# Engineering a minibinder against an Fe-S metabolism associated protein

The target is a bacterial Fe-S metabolism associated domain-containing protein, or possibly one domain of it. Its binding site combines aromatic, aliphatic and basic side chains on helices with a neighboring loop.

Target sequence: MELRPTPTDFLSRHHSSSAPLAQLVNQVQQAPNWQEKYRALMLGGKALAPLSPEWQTEDARVRGCESAAWLYHHGEQGKHYFIAGSEARIVTGLIALLLGACSGKTSDELAAFDAAAYFSALGLEGQLSPSRTNGVYALANRIKELSREDTP

Starting minibinder, 64 residues: NEEARRALKRNIAVLTKMVAQLGEDYEPELERIKSRDDISDRQKFWALMELYERAYEEKAREEQ

In silico complex, binder last:
């Protein structure tokens, strides 16, 4: 009946996803063209553990993303952890890139995180439609908001 | 600039091929987007990208 992941869920998913997420980020960075980068994103949802249907709630929905996307946050020992997913493969791949950069980070690191610079460094600047661009930045902004709200 | 314009046309051609390789079902939409004269090449690229995303999702589901 729990409609929210437990602290254990966050930590275990972070632990199991760290290597696959780093691998996806590297794959996108090293892909020689937009075609290969986009294929990596379409397949990249595998780097994230599936988002259980019971966690796909209205309260967790990210506003500003045209495709349904959900984001949960947990703060522990000065670090921030996230569980997220989307109904769209490309959005799930973009989420995986964001979690590769943001999961397990401190509040200061997340405050300094620049999503535009991150995606530009990966070679994705100008390669996403306005809809996908708006959605990924809504997700990035929500990550930063949640990391600030959970700080006493 | 002129190089960015040429790259965009090449990318449209590549993306057209990628959509066509997913199946004949998408040819009508592919032709509809390509034949529009009321939108820029940039807008055509984005429309084709969204078509590719949808087609990919549909083909992935059919193979399950």
């Amino acid at each position: 009946m729990e409609l929210r992941p437990t602290p254990t869920d966050f930590l275990s998913r972070h632990h199991s996803s760290s290597a696959p997420l780093a691998q996806l980020v590297n794959q996108v960075q090293q892909a020689p063209n937009w075609q290969e980068k986009y294929r990596a994103l379409m397949l990249g949802g595998k780097a994230l553990a599936p988002l259980s249907p019971e966690w796909q709630t209205e309260d967790a929905r990210v506003r500003g993303c045209e495709s349904a996307a959900w984001l949960y946050h947990h703060g522990e020992q000065g670090k921030h952890y996230f569980i997220a997913g989307s109904e769209a493969r490309i959005v799930t791949g973009l989420i995986a890139l964001l979690l590769g950069a943001c999961s397990g980070k401190t509040s200061d690191e997340l405050a300094a995180f620049d999503a535009a610079a991150y995606f530009s460094a990966l070679g994705l600047e100008g390669q996403l439609s306005p809809s996908r661009t708006n959605g990924v930045y809504a997700l990035a902004n929500r990550i930063k908001e949640l990391s600030r709200e959970d700080t006493p | 600039n002129e190089e960015a314009r040429r790259a965009l046309k090449r990318n449209i051609a590549v993306l057209t091929k990628m959509v066509a390789q997913l199946g004949e079902d998408y040819e009508p939409e592919l032709e509809r987007i390509k034949s529009r004269d009321d939108i820029s090449d940039r807008q055509k690229f984005w429309a084709l990208m969204e078509l590719y995303e949808r087609a990919y999702e549909e083909k992935a589901r059919e193979e399950q």

The target's helices present Trp34, Gln35, Tyr38, Arg39, Met42, Leu43, Arg89, Ile90, Pro130 and Arg132, and its loop contributes Gly126 through Ser129. The binder faces them with helices 1 and 3.

All structures and effects described here come from computational prediction, not from measurement. Each round mutates the template, the best design so far, and is judged against it. Mutated residues always belong to the binder.

## Round 1: Trp46→Phe

Trp46, on helix 3, rests against target Ser129 and Pro130. With phenylalanine in its place, the design is predicted to bind worse, and the template is unchanged. No reliable bound arrangement emerges. The smaller ring may cover this patch less well in the starting design.

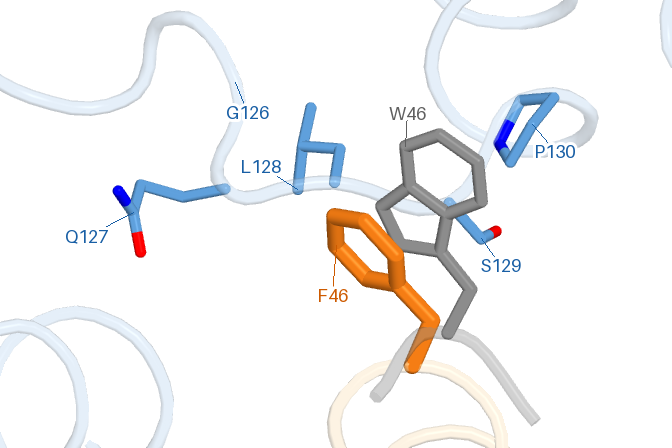
Trp46→Phe beside target Gly126 through Pro130, with the old side chain in gray, the new one in orange and target residues in blue. Only one of the repeated predictions is pictured each time, with dashes for its possible hydrogen bonds; the description keeps to bonds found in a majority of the models.

## Round 2: Tyr52→Asp + Glu53→Leu + Glu57→Ser

Tyr52 has no consistent target contact. Glu53 hydrogen-bonds to target Tyr38, lies against it and Ile90, and forms a salt bridge with Arg132, while Glu57 engages both the charge and the backbone of target Arg89. The modelled interaction gets much weaker, and the set is discarded. The binder cannot be placed with confidence. Losing both carboxylates opposite arginines is a plausible cause, though no mutation is isolated.

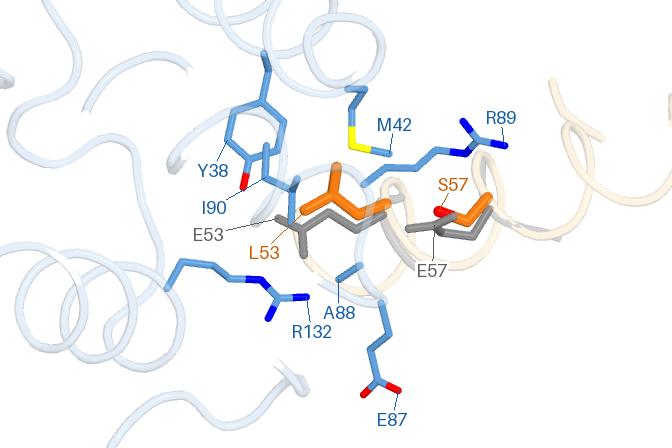
Glu53→Leu and Glu57→Ser, overlaid on the template's pose near target Tyr38, Arg89, Ile90 and Arg132.

## Round 3: Met49→Gln

Met49 lies against target Trp34 and Tyr38. The calculation favors glutamine, which enters the template. Gln49 still touches Tyr38 and adds a hydrogen bond to the backbone of target Gln127. An amide of similar reach to methionine can pair with an exposed loop backbone, which apparently outweighs the hydrogen bonds lost by binder Asn11, Glu50 and Glu57.

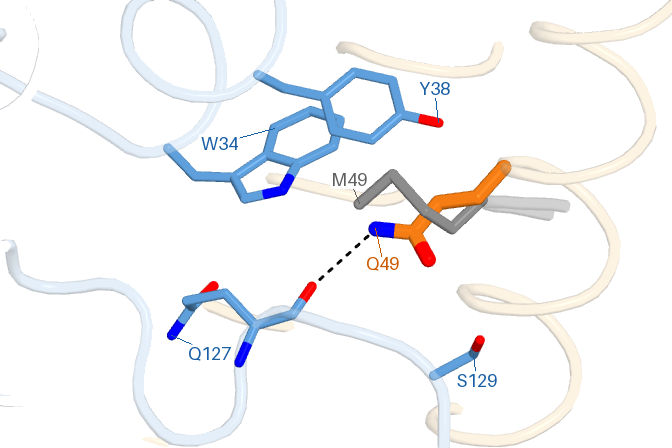
Met49→Gln among target Trp34, Tyr38, Gln127 and Ser129.

## Round 4: Gln49→Val

Valine replaces the glutamine that links target Tyr38 and the Gln127 backbone. Predicted binding is far worse, so Gln49 stays. The variant has no dependable pose, probably because valine is short, lacks a hydrogen-bonding side chain and, being β-branched, suits a helix less well.

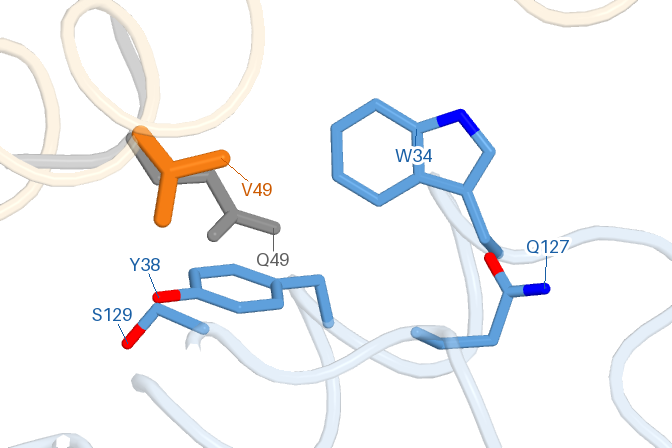
Gln49→Val near target Trp34, Tyr38 and Gln127.

## Round 5: Gln21→Glu + Trp46→Phe + Ala60→Val

Gln21 makes no lasting target contact, Trp46 covers target Ser129 and Pro130, and Ala60 grazes target Arg89. The modelled interaction gets stronger, and all three mutations are carried forward. Phe46 reaches target Leu128 as well as Ser129 and Pro130, while Glu21 and Val60 gain no contacts. Since Trp46→Phe alone is disfavored in round 1, either its effect depends on context, such as Gln49, or its companions compensate.

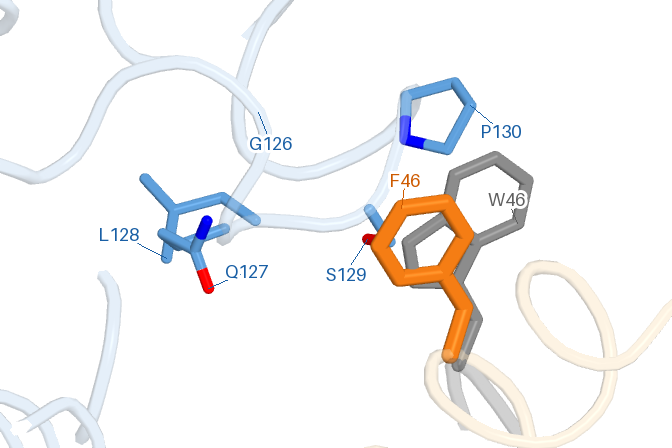
Trp46→Phe beside target Leu128, Ser129 and Pro130.

## Round 6: Phe46→His + Val60→Asp

Phe46 spans target Leu128 to Pro130, and Val60 only brushes target Arg89. This pair is disfavored by the calculation and dropped. Asp60 gains a salt bridge to Arg89, but binder Glu57 loses its own, and His46 no longer reaches Leu128. One ion pair seems merely to replace another while the more polar ring packs less well.

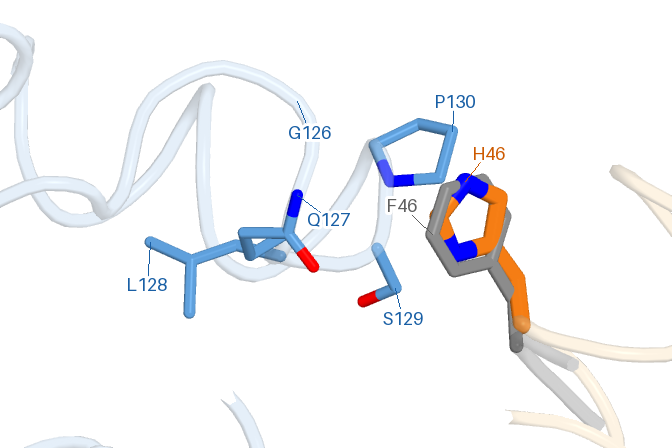
Phe46→His alongside target Gly126 through Pro130.

## Round 7: Leu15→Ala

Leu15, on helix 1, sits against target Trp34. The alanine variant is predicted to bind better and becomes the template. Ala15 keeps the contact, binder Val14 now meets Trp34 too, and binder Glu57 gains packing against target Arg89. Trimming the side chain may let the helix settle closer to the bulky indole.

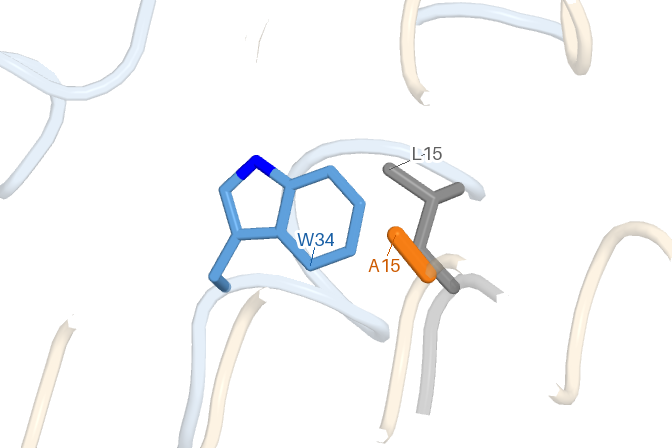
Leu15→Ala next to target Trp34.

## Round 8: Arg42→Lys + Phe45→Leu + Glu57→His

Arg42 hydrogen-bonds to the backbone of target Gly126, Phe45 leans on target Trp34, and Glu57 pairs with target Arg89. The calculation strongly disfavors the combination, leaving the template as it is. No credible complex is obtained. Removing an aromatic contact and a salt bridge could each be costly, but their shares cannot be separated.

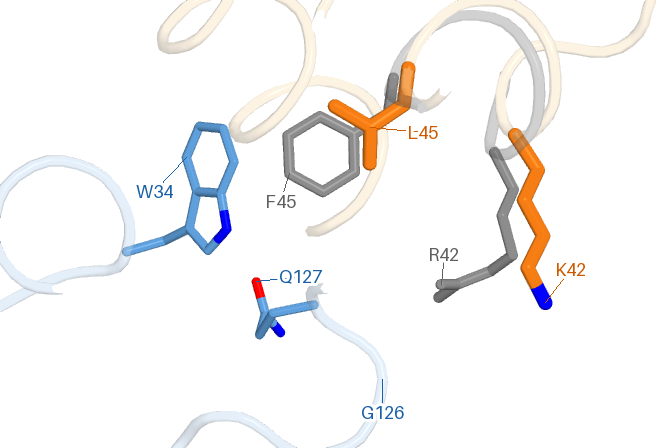
Phe45→Leu and Arg42→Lys with target Trp34, Gly126 and Gln127.

## Round 9: Glu3→Ala + Val14→Ala

Glu3 has no regular partner on the target, whereas Val14 touches target Trp34 and Gln35. Predicted binding improves, and both alanines are kept. Ala14 has the same partners and binder Glu53 loses its packing against target Tyr38, so the contacts do not explain the gain. Alanine's high helix propensity may contribute at either position.

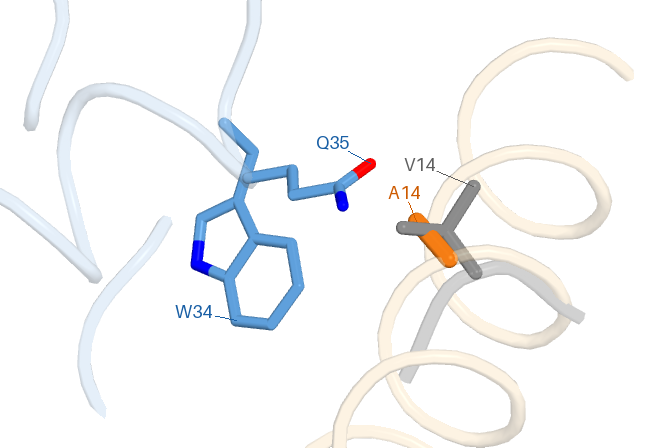
Val14→Ala facing target Trp34 and Gln35.

## Round 10: Ala15→Glu + Gln49→Ile + Tyr56→Glu

On the target, Ala15 touches Trp34, Gln49 meets Trp34, Tyr38 and the Gln127 backbone, and Tyr56 lies across Met42 and Arg89. The result is a much weaker modelled interaction, and none of the mutations is retained. The binding geometry is uncertain. Possible causes are charges placed against nonpolar surfaces and, as in round 4, a β-branched residue replacing the amide.

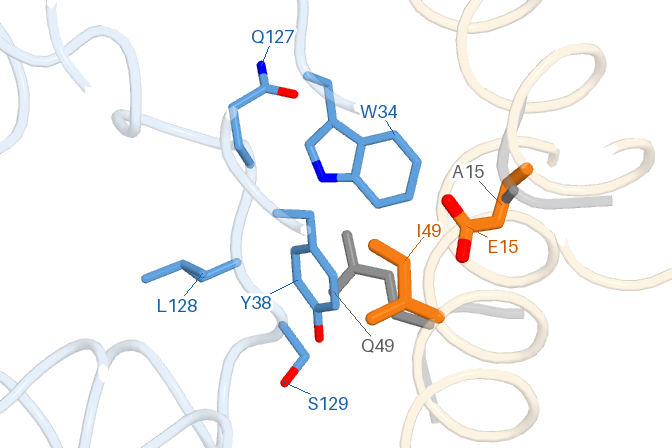
Gln49→Ile and Ala15→Glu, overlaid on the template's pose near target Trp34, Tyr38 and Gln127.

## Round 11: Glu53→Tyr

Glu53 hydrogen-bonds to target Tyr38, touches Ile90 and pairs with Arg132. Tyrosine here is predicted to make binding far worse, so glutamate remains. The ring contacts target Tyr38, Met42, Ile90 and Arg132 but reproduces neither polar bond. Even a new salt bridge from binder Glu50 to Arg132 does not compensate, suggesting that the carboxylate's exact position matters more than broad packing.

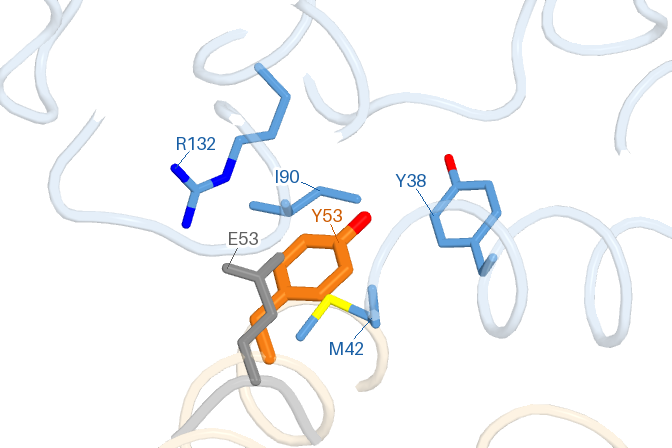
Glu53→Tyr among target Tyr38, Met42, Ile90 and Arg132.

## Round 12: Arg42→Asn

Arg42 donates a hydrogen bond to the backbone of target Gly126. With asparagine, the modelled interaction is essentially unchanged, and the template keeps arginine. The shorter Asn42 makes no persistent target contact, which implies that the bond contributes little.

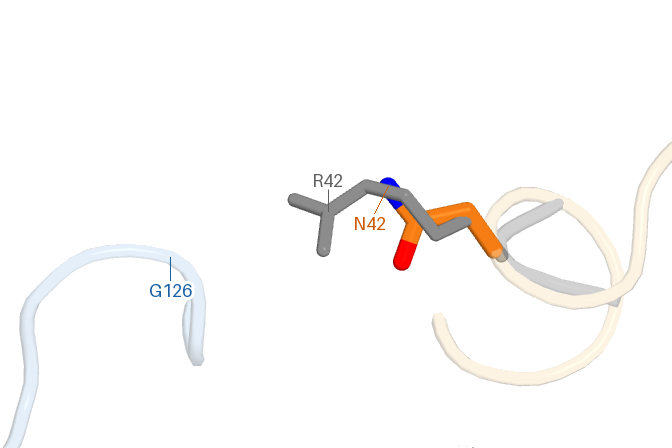
Arg42→Asn near target Gly126.

## Round 13: Arg42→Ser

Serine replaces the same arginine, the partner of target Gly126. The calculation has no clear preference, and Arg42 stays. Ser42 also lacks a stable contact. The lost bond may be exposed enough for water to replace it cheaply.

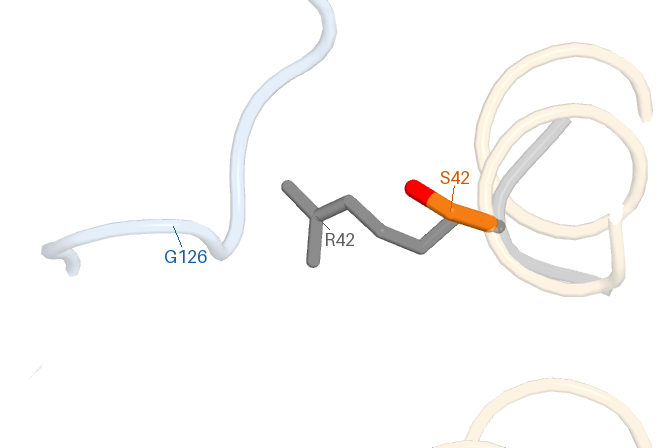
Arg42→Ser near target Gly126.

## Round 14: Leu8→Val + Phe45→Trp

Leu8 has no sustained target contact, and Phe45 rests on target Trp34. Together the mutations strengthen the modelled interaction, and both join the template. Trp45 reaches target Gln127 as well as Trp34, although binder Asn11 loses a hydrogen bond to Gln127. The larger ring is the likelier contributor, but Val8, which gains no contact, could act through the fold.

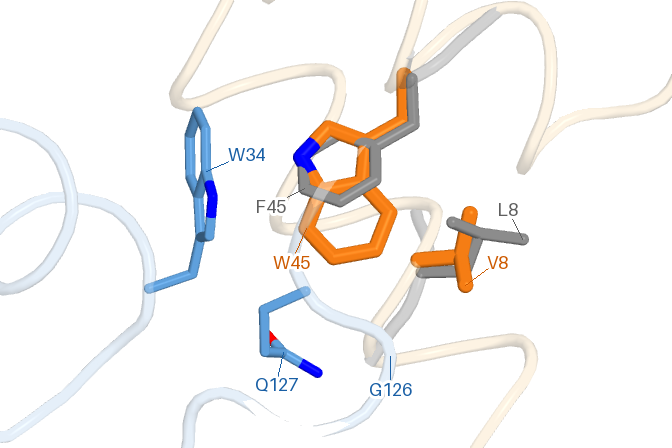
Phe45→Trp and Leu8→Val with target Trp34, Gly126 and Gln127.

## Round 15: Phe46→Leu + Glu57→Tyr

Phe46 covers target Leu128, Ser129 and Pro130, while Glu57 forms its salt bridge with target Arg89. The variant is predicted to bind much worse and is set aside. Leu46 touches only Ser129, and Tyr57 finds no regular partner. Both the reduced packing and the missing charge probably count.

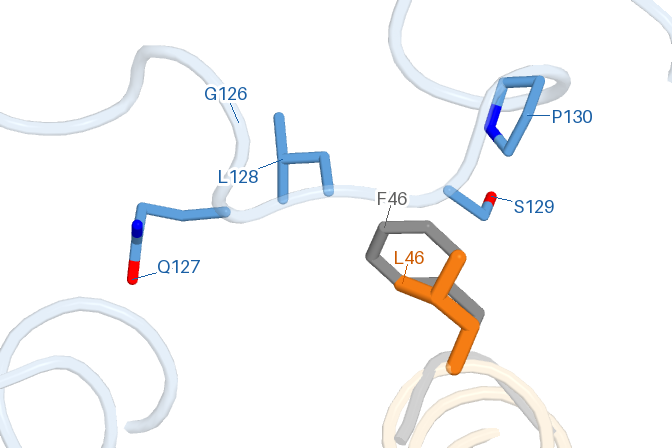
Phe46→Leu beside target Leu128, Ser129 and Pro130.

## Round 16: Arg42→Leu + Glu57→Met

Arg42 bonds to the backbone of target Gly126, and Glu57 lies along target Arg89, pairing with its charge. These mutations are heavily disfavored by the calculation, and the template stands. Leu42 loses contact, while Met57 still touches Arg89 but cannot form a salt bridge. Because position 42 tolerates asparagine and serine, the lost charge at 57 is the likelier cause, though leucine at 42 is not tested alone.

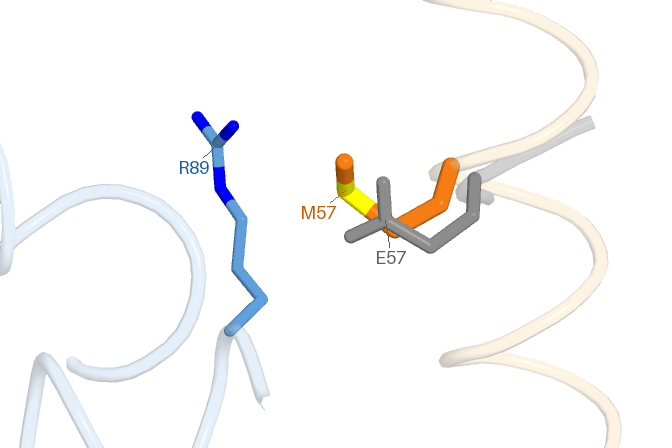
Glu57→Met next to target Arg89.

## The resulting design

The best design is the template from round 14, predicted to bind far better than the start. It carries Glu3→Ala + Leu8→Val + Val14→Ala + Leu15→Ala + Gln21→Glu + Phe45→Trp + Trp46→Phe + Met49→Gln. In its confidently modelled interface, Glu21 forms a salt bridge with target Arg39, a contact not seen in round 5.

Final sequence: NEAARRAVKRNIAAATKMVAELGEDYEPELERIKSRDDISDRQKWFALQELYERAYEEKVREEQ

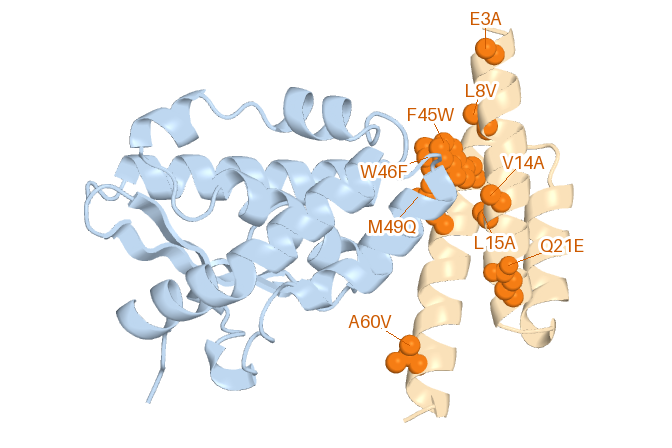
The final complex, with the target in pale blue, the binder in pale orange and side chains that differ from the start as orange spheres.

## What this target wants from a binder

Around target Trp34, the predictions favor small residues on helix 1, most clearly Ala15 and possibly Ala14, with binder Asn11, Met18 and the large ring of Trp45 completing the contact. Along the target loop, they favor Gln49, whose amide bonds to the backbone, and a nonpolar aromatic ring at binder position 46, where the choice between phenylalanine and tryptophan may depend on context.

Opposite target Arg132 and Arg89, they favor the carboxylates of binder Glu53 and Glu57, although only Glu53 is tested alone. Binder Tyr52 and Tyr56 add aromatic packing around target Met42, while position 42 accepts smaller polar residues.

The calculations argue against β-branched residues at binder position 49 and against trading either helix 3 salt bridge for neutral packing. On the less direct evidence of combined mutations, they also discourage leucine at 45 or 46, histidine at 46, and negative charge at 15 or 56.